Scientist: The target is a predicted HicB-family nuclease of the RNase H fold from Succinivibrio dextrinosolvens, possibly just one domain of it.

Its sequence is: MEKDNLLKYKNYIGSIEYNLKDKVLFGKFLFIDDLISYEGETLGDLEGNFKEAVDDYLQTCAEFGKKPQKSYRGSFNIRTTPLIHHRLSYYAKAKGVSLNRLITDIFNSYIENNQKNI

The starting design, a 74-residue minibinder, is: VSKISKRYTFRFDLKDPEELEELRREFKEEFRKLYPDYDVNVNILRLEDPDDARDEYILYANARRRPRRRARRQ

Predicted starting complex, target first:
């Protein structure tokens, strides 16, 4: 469960970064196209400023009639058949990878095969 | 004043994310000069209209006065 270096609030995800030039913590919203940033001198300030940035973003979207973008976290649920589940687990073990990695590779292959008509 | 907000709207025929990030950085640098004792955030939001090929953007900045945690004389 690799969540240790991310901020989360109202389904938005933000980074935690350090600017050596300005000696300040900063971050930006991840996995959306809009460019939203925040800063703070401490982690407490950074987390608070991140939450305010989310609320300001939602308020600004509402003021301009813009539908807020969603942050895609890469975690979602799949319901499949027992046969498919068993076969994928077998192939993952045979390849020496986790089930998640095998499935991610399959997803990447599908995406790449469908990119020819950009 | 503990919080200052400024908003600007632009129309661009730009789709290049690198140009938008460069613009965001330029505005952040200018706002830091105006509000040196503030934490400054500069954001760029795209206004999407599926029936209009033009891109309209909102650039807005929030500046919040830094807490007095650094008692420095230099």

Where does it sit?

Colleague: Along the target's edge from D34 to E41, and against a helical face that includes E52, D56, Y57, T60 and F64. The site is acidic, with hydrophobic patches. All structures and binding effects here are model predictions, and experiments might show something different.

Scientist: What comes of mutating the binder with R7->Y, R32->Y and R69->F?

Colleague: The variant ranks about the same. The arginines form salt bridges: R7 with target E63, R32 with target D22 and E39, and R69 with target D45. Y7 only grazes the target, and the other aromatics find no lasting contact. These charge pairs seem dispensable, and the start remains the working design.

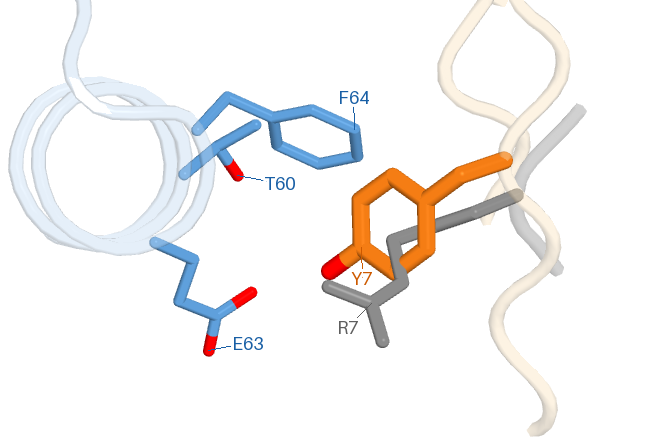
R7->Y near target T60, E63 and F64, with the old side chain gray, the new one orange and target residues blue. The close-ups each come from a single predicted structure, whose polar contacts are dashed; the description keeps to bonds found in a majority of the models.

Scientist: And N62->Q with R64->N, on the binder's third strand?

Colleague: No real change in rank, so neither is kept. Q62 loses the hydrogen bond to target D56, and the short, neutral N64 cannot replace the salt bridge to target E52. The contacts don't explain why this costs so little.

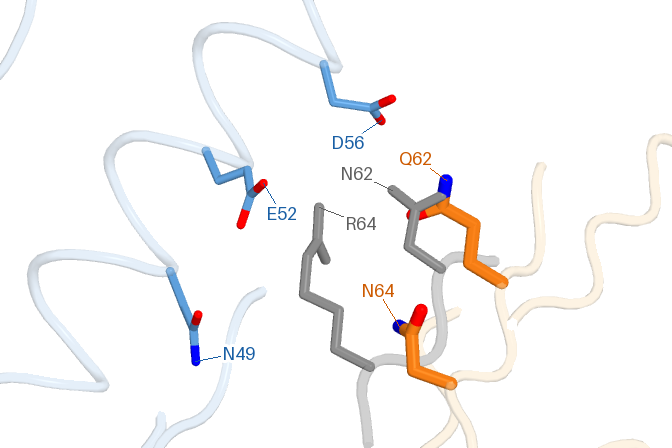
R64->N and N62->Q with target N49, E52 and D56.

Scientist: What about N41->Y, L45->N and R69->K?

Colleague: That ranks worse, with no reliable placement on the target. In the working design, L45 on the second strand nestles among target D34, I36, Y57, T60 and K66. A polar asparagine plausibly suits that partly hydrophobic pocket poorly, though the changes beside target Y38 and D45 could contribute.

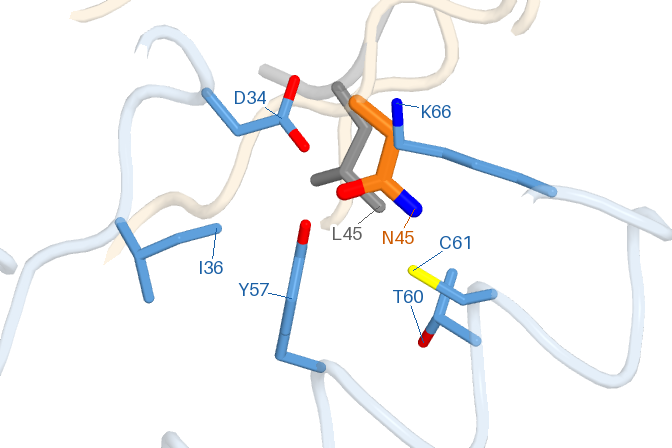
L45->N, laid onto the earlier design's pose, among target D34, I36, Y57, T60, C61 and K66.

Scientist: How do T9->V, V42->N and Y60->R fare?

Colleague: They rank worse, and the binder's position becomes uncertain. Beforehand, T9 has no stable contact, V42 brushes target L35 and S37, and Y60 rests on target T60. Replacing a strand-favoring valine and an aromatic ring with polar groups may unsettle the sheet or its packing.

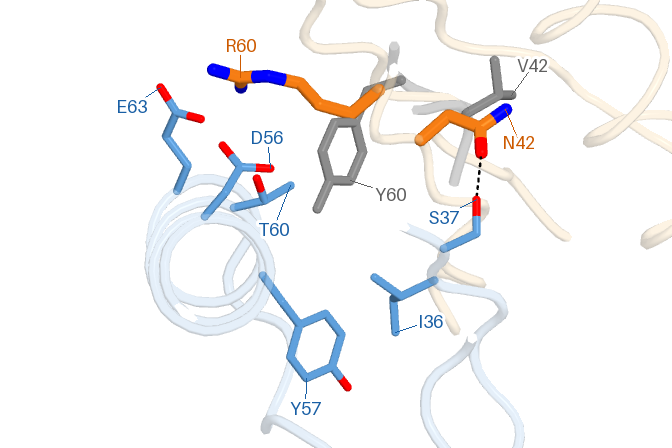
Y60->R and V42->N with target I36, S37, D56, Y57, T60 and E63.

Scientist: Suppose the binder takes D39->K and I58->G.

Colleague: The ranking holds level, and the working design stays. Binder D39 sits near the like charge of target E39, whereas K39 pairs with target E41. Meanwhile, glycine gives up most of I58's contact with target F64. A gain and a loss may cancel.

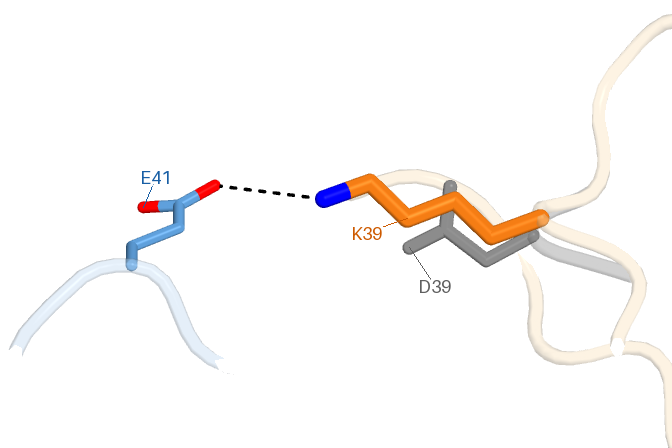
D39->K near target E41, with the old binder laid onto the new pose.

Scientist: What do N41->E, L47->P and R54->T do?

Colleague: This variant also ranks about the same and isn't adopted. Binder position 41 leans on target Y38 with either side chain, P47 loosens the leucine's contact with target K66, and position 54 stays out of the interface. Binder K3 gains a salt bridge to target D56, without any net benefit.

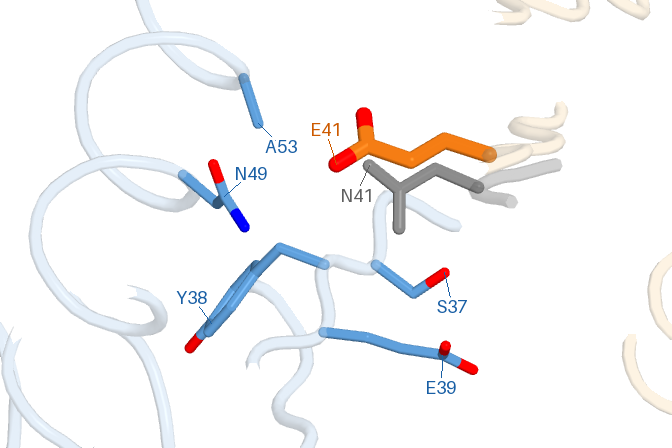
N41->E with target S37, Y38, E39, N49 and A53.

Scientist: And R24->Q, D39->Y and R46->L?

Colleague: This ranks better and becomes the working design. Y39 removes the like-charge pairing, lies across target E39, G40 and E41, and hydrogen-bonds to target D45 and the E41 backbone. Q24 still touches target L35, and L46 preserves the backbone hydrogen bonds to target D34 and K66. The tyrosine is the likeliest contributor, though it isn't tested alone.

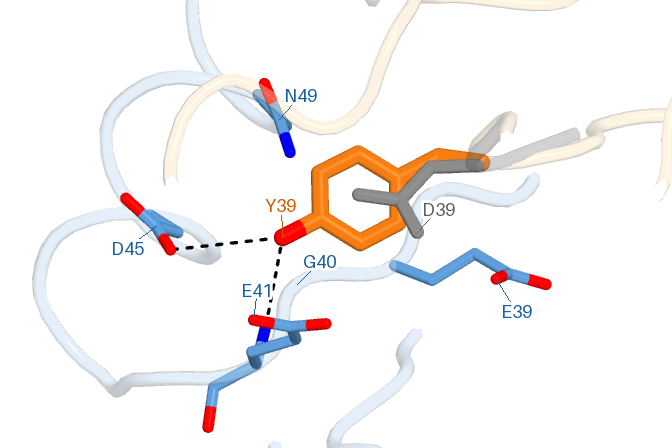
D39->Y with target E39, G40, E41, D45 and N49.

Scientist: From there, what about R7->E with I58->G?

Colleague: It ranks far worse, and no dependable pose emerges. Binder R7 pairs with target E63, so glutamate would turn attraction into repulsion, while glycine strips the side chain touching target F64. Earlier variants tolerate Y7 and G58 separately, which points toward the negative charge or the combination.

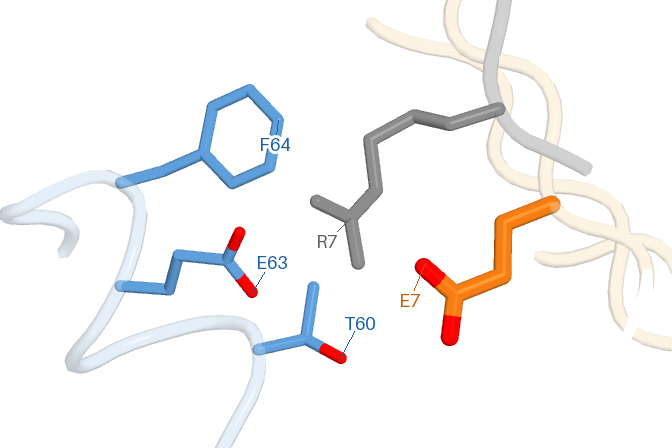
R7->E, laid onto the earlier design's pose, near target T60, E63 and F64.

Scientist: How about I44->H and L45->M, on the second strand?

Colleague: The pair ranks worse. H44 keeps both the backbone pairing and the packing with target L35. M45 reaches target T60 and C61 but leaves I36. Branched hydrophobic side chains may fit this stretch more snugly, although the contacts alone don't show a clear loss.

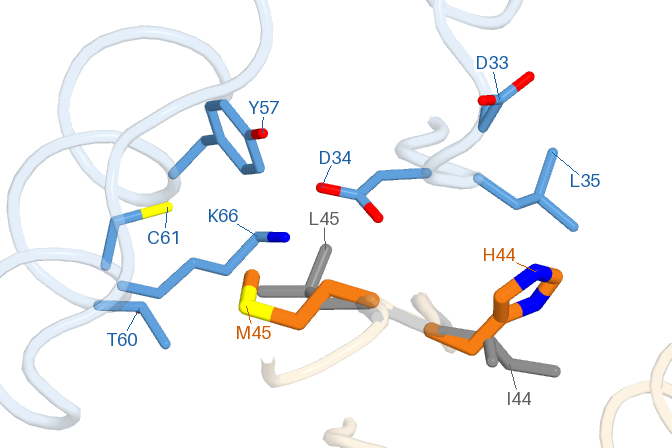
L45->M and I44->H with target D33, D34, L35, Y57, T60, C61 and K66.

Scientist: What happens with Y39->K and N43->R?

Colleague: The variant ranks worse, despite new salt bridges from K39 to target E52 and from R43 to target D56. The tyrosine's broad contact disappears, along with N43's hydrogen bond to the target S37 backbone and binder R66's bridge to target E41. Charge matching apparently cannot replace that close fit.

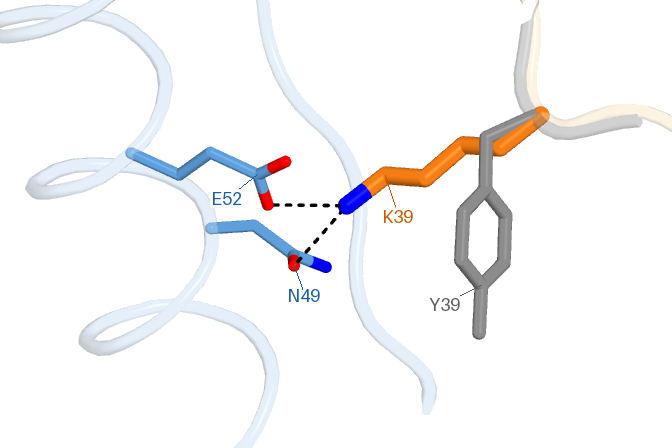
Y39->K near target N49 and E52, with the old binder laid onto the new pose.

Scientist: And V40->L together with I44->T?

Colleague: These rank worse too. L40 adds a backbone hydrogen bond to target E39. T44 maintains the backbone pairing with target L35 but no longer presses against it, and binder N43 loses its bond to target S37. Reduced hydrophobic cover at L35 could matter, though binder L20 gains contact there.

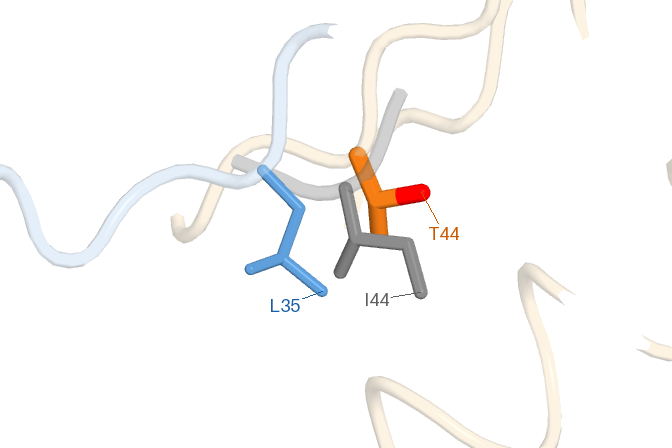
I44->T beside target L35.

Scientist: Where do L20->W, N41->H and N43->L land?

Colleague: They rank worse than the working design. Yet W20, on the binder's helix, meets target L35 more fully, H41 hydrogen-bonds to target D56, and L43 adds contact with target Y57. Leucine cannot make the asparagine's hydrogen bond to the target S37 backbone, which may outweigh those additions.

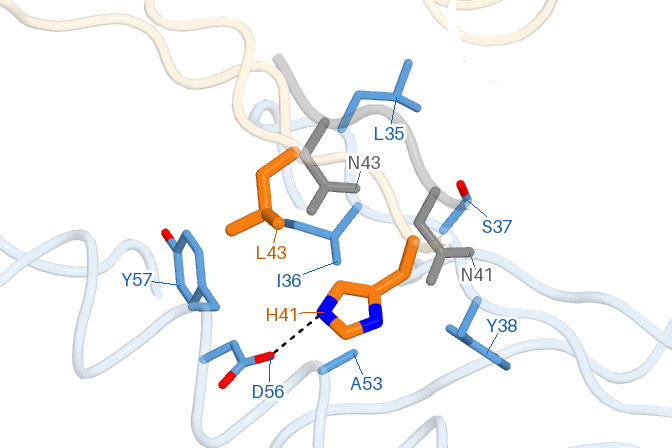
N43->L and N41->H with target L35, I36, S37, Y38, A53, D56 and Y57.

Scientist: What about E18->D and R64->K?

Colleague: That variant ranks far better, and both mutations carry forward. Binder K64 retains the salt bridge to target E52 and adds a hydrogen bond to target N49, so lysine's compact tip may fit between them better. Position 18 makes no lasting contact either way, and binder I44 loses its packing with target L35. These modest changes don't fully explain so large a gain.

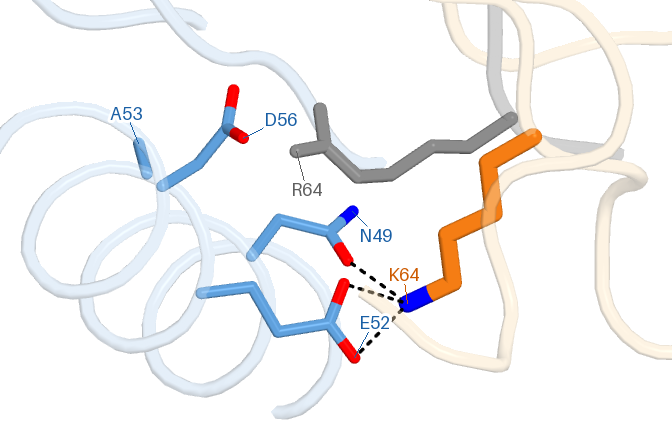
R64->K with target N49, E52, A53 and D56.

Scientist: Then D13->R, I58->V and R66->K?

Colleague: Together they rank better, giving a new working design. V58 still meets target F64, and binder K66 keeps the arginine's salt bridge to target E41. R13 has no stable partner, but might help by making the binder more positive toward an acidic site. Elsewhere, binder I44 regains its packing with target L35, and binder Y60 reaches target I36.

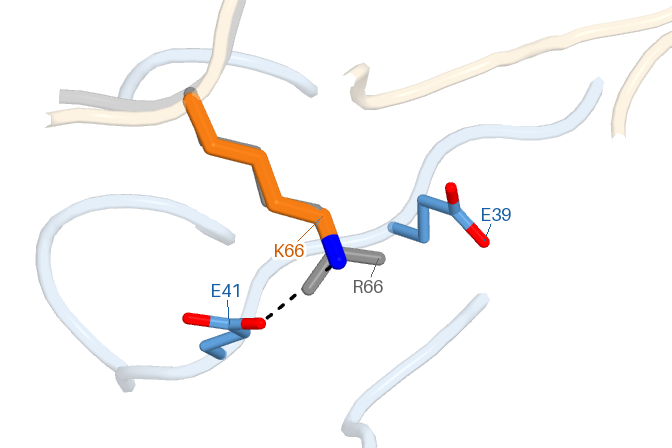
R66->K with target E39 and E41.

Scientist: How does the binder do with Y8->F, R25->E and R54->G?

Colleague: It ranks worse. None of these positions holds a target contact before or after. However, binder K28 loses its salt bridge to target E39, and binder E29 ends up near the like charge of target D22. Removing positive charge may hurt indirectly.

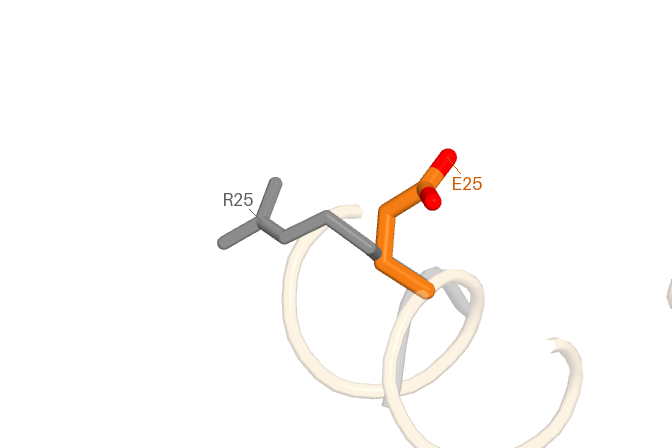
R25->E, with no target residue close enough to be drawn.

Scientist: And S2->P with D52->E?

Colleague: The rank is essentially unchanged, so the working design stands. Both lie in binder loops and make no lasting target contact with either side chain.

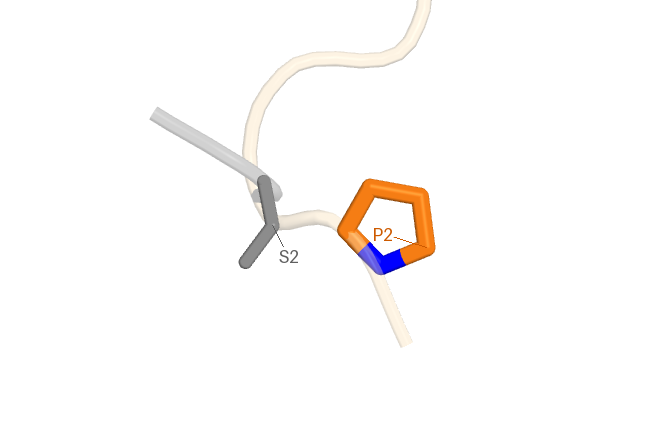
S2->P, with no target residue near enough to show.

Scientist: What is the result of L47->E, V58->Y and K64->R?

Colleague: The variant ranks far worse. Binder L47 lies against target F64 and K66, but E47 merely grazes K66. The bulkier Y58 still touches target F64, while binder R11 loses it. R64 keeps the bridge to target E52 but drops the bond to N49. That fits a preference for lysine, though disturbed packing around F64 could matter as much.

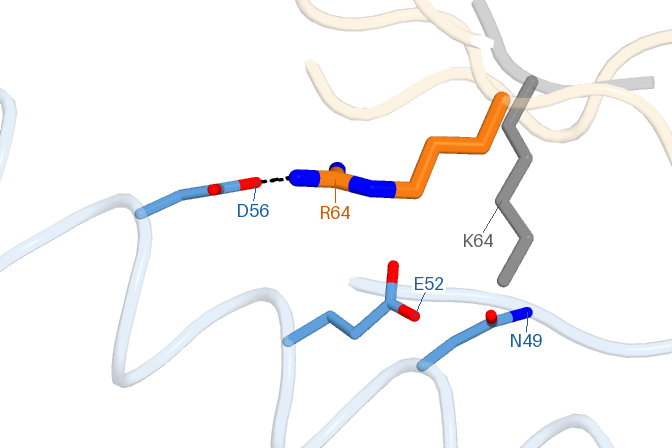
K64->R with target N49, E52 and D56.

Scientist: Which design is best overall?

Colleague: The one carrying D13->R, E18->D, R24->Q, D39->Y, R46->L, I58->V, R64->K and R66->K. It ranks far better than the start, with a confidently predicted interface.

Its sequence is: VSKISKRYTFRFRLKDPDELEELQREFKEEFRKLYPDYYVNVNILLLEDPDDARDEYVLYANAKRKPRRRARRQ

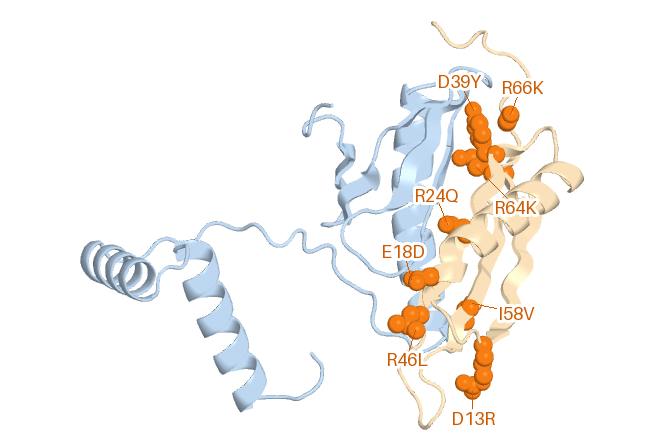
The whole final complex, with the target pale blue, the binder pale orange and side chains that differ from the start as orange spheres.

Scientist: So what does this target want from a binder?

Colleague: The predictions favor a binder strand, positions 39 to 46, running along the target's edge with backbone hydrogen bonds to D34, L35, S37 and E39. On it, they favor tyrosine at 39 over target E39 to E41, asparagine at 43 for the target S37 backbone, isoleucine at 44 against target L35, and leucine at 45 beside target Y57. Binder L47 and V58 give hydrophobic cover to target F64, and binder Y60 does so for target I36 and T60.

Around that core, they favor lysine at binder 64 for target N49 and E52, and positive side chains at 7, 28 and 66, which in the final design pair with target D56, E39 and E41 respectively. They disfavor added negative charge at binder 7, 25 or 47, polar replacements at 42, 44 or 45, and giving up Y39 or N43 for extra salt bridges or packing. Because the mutations come in groups, each single-position preference remains an inference.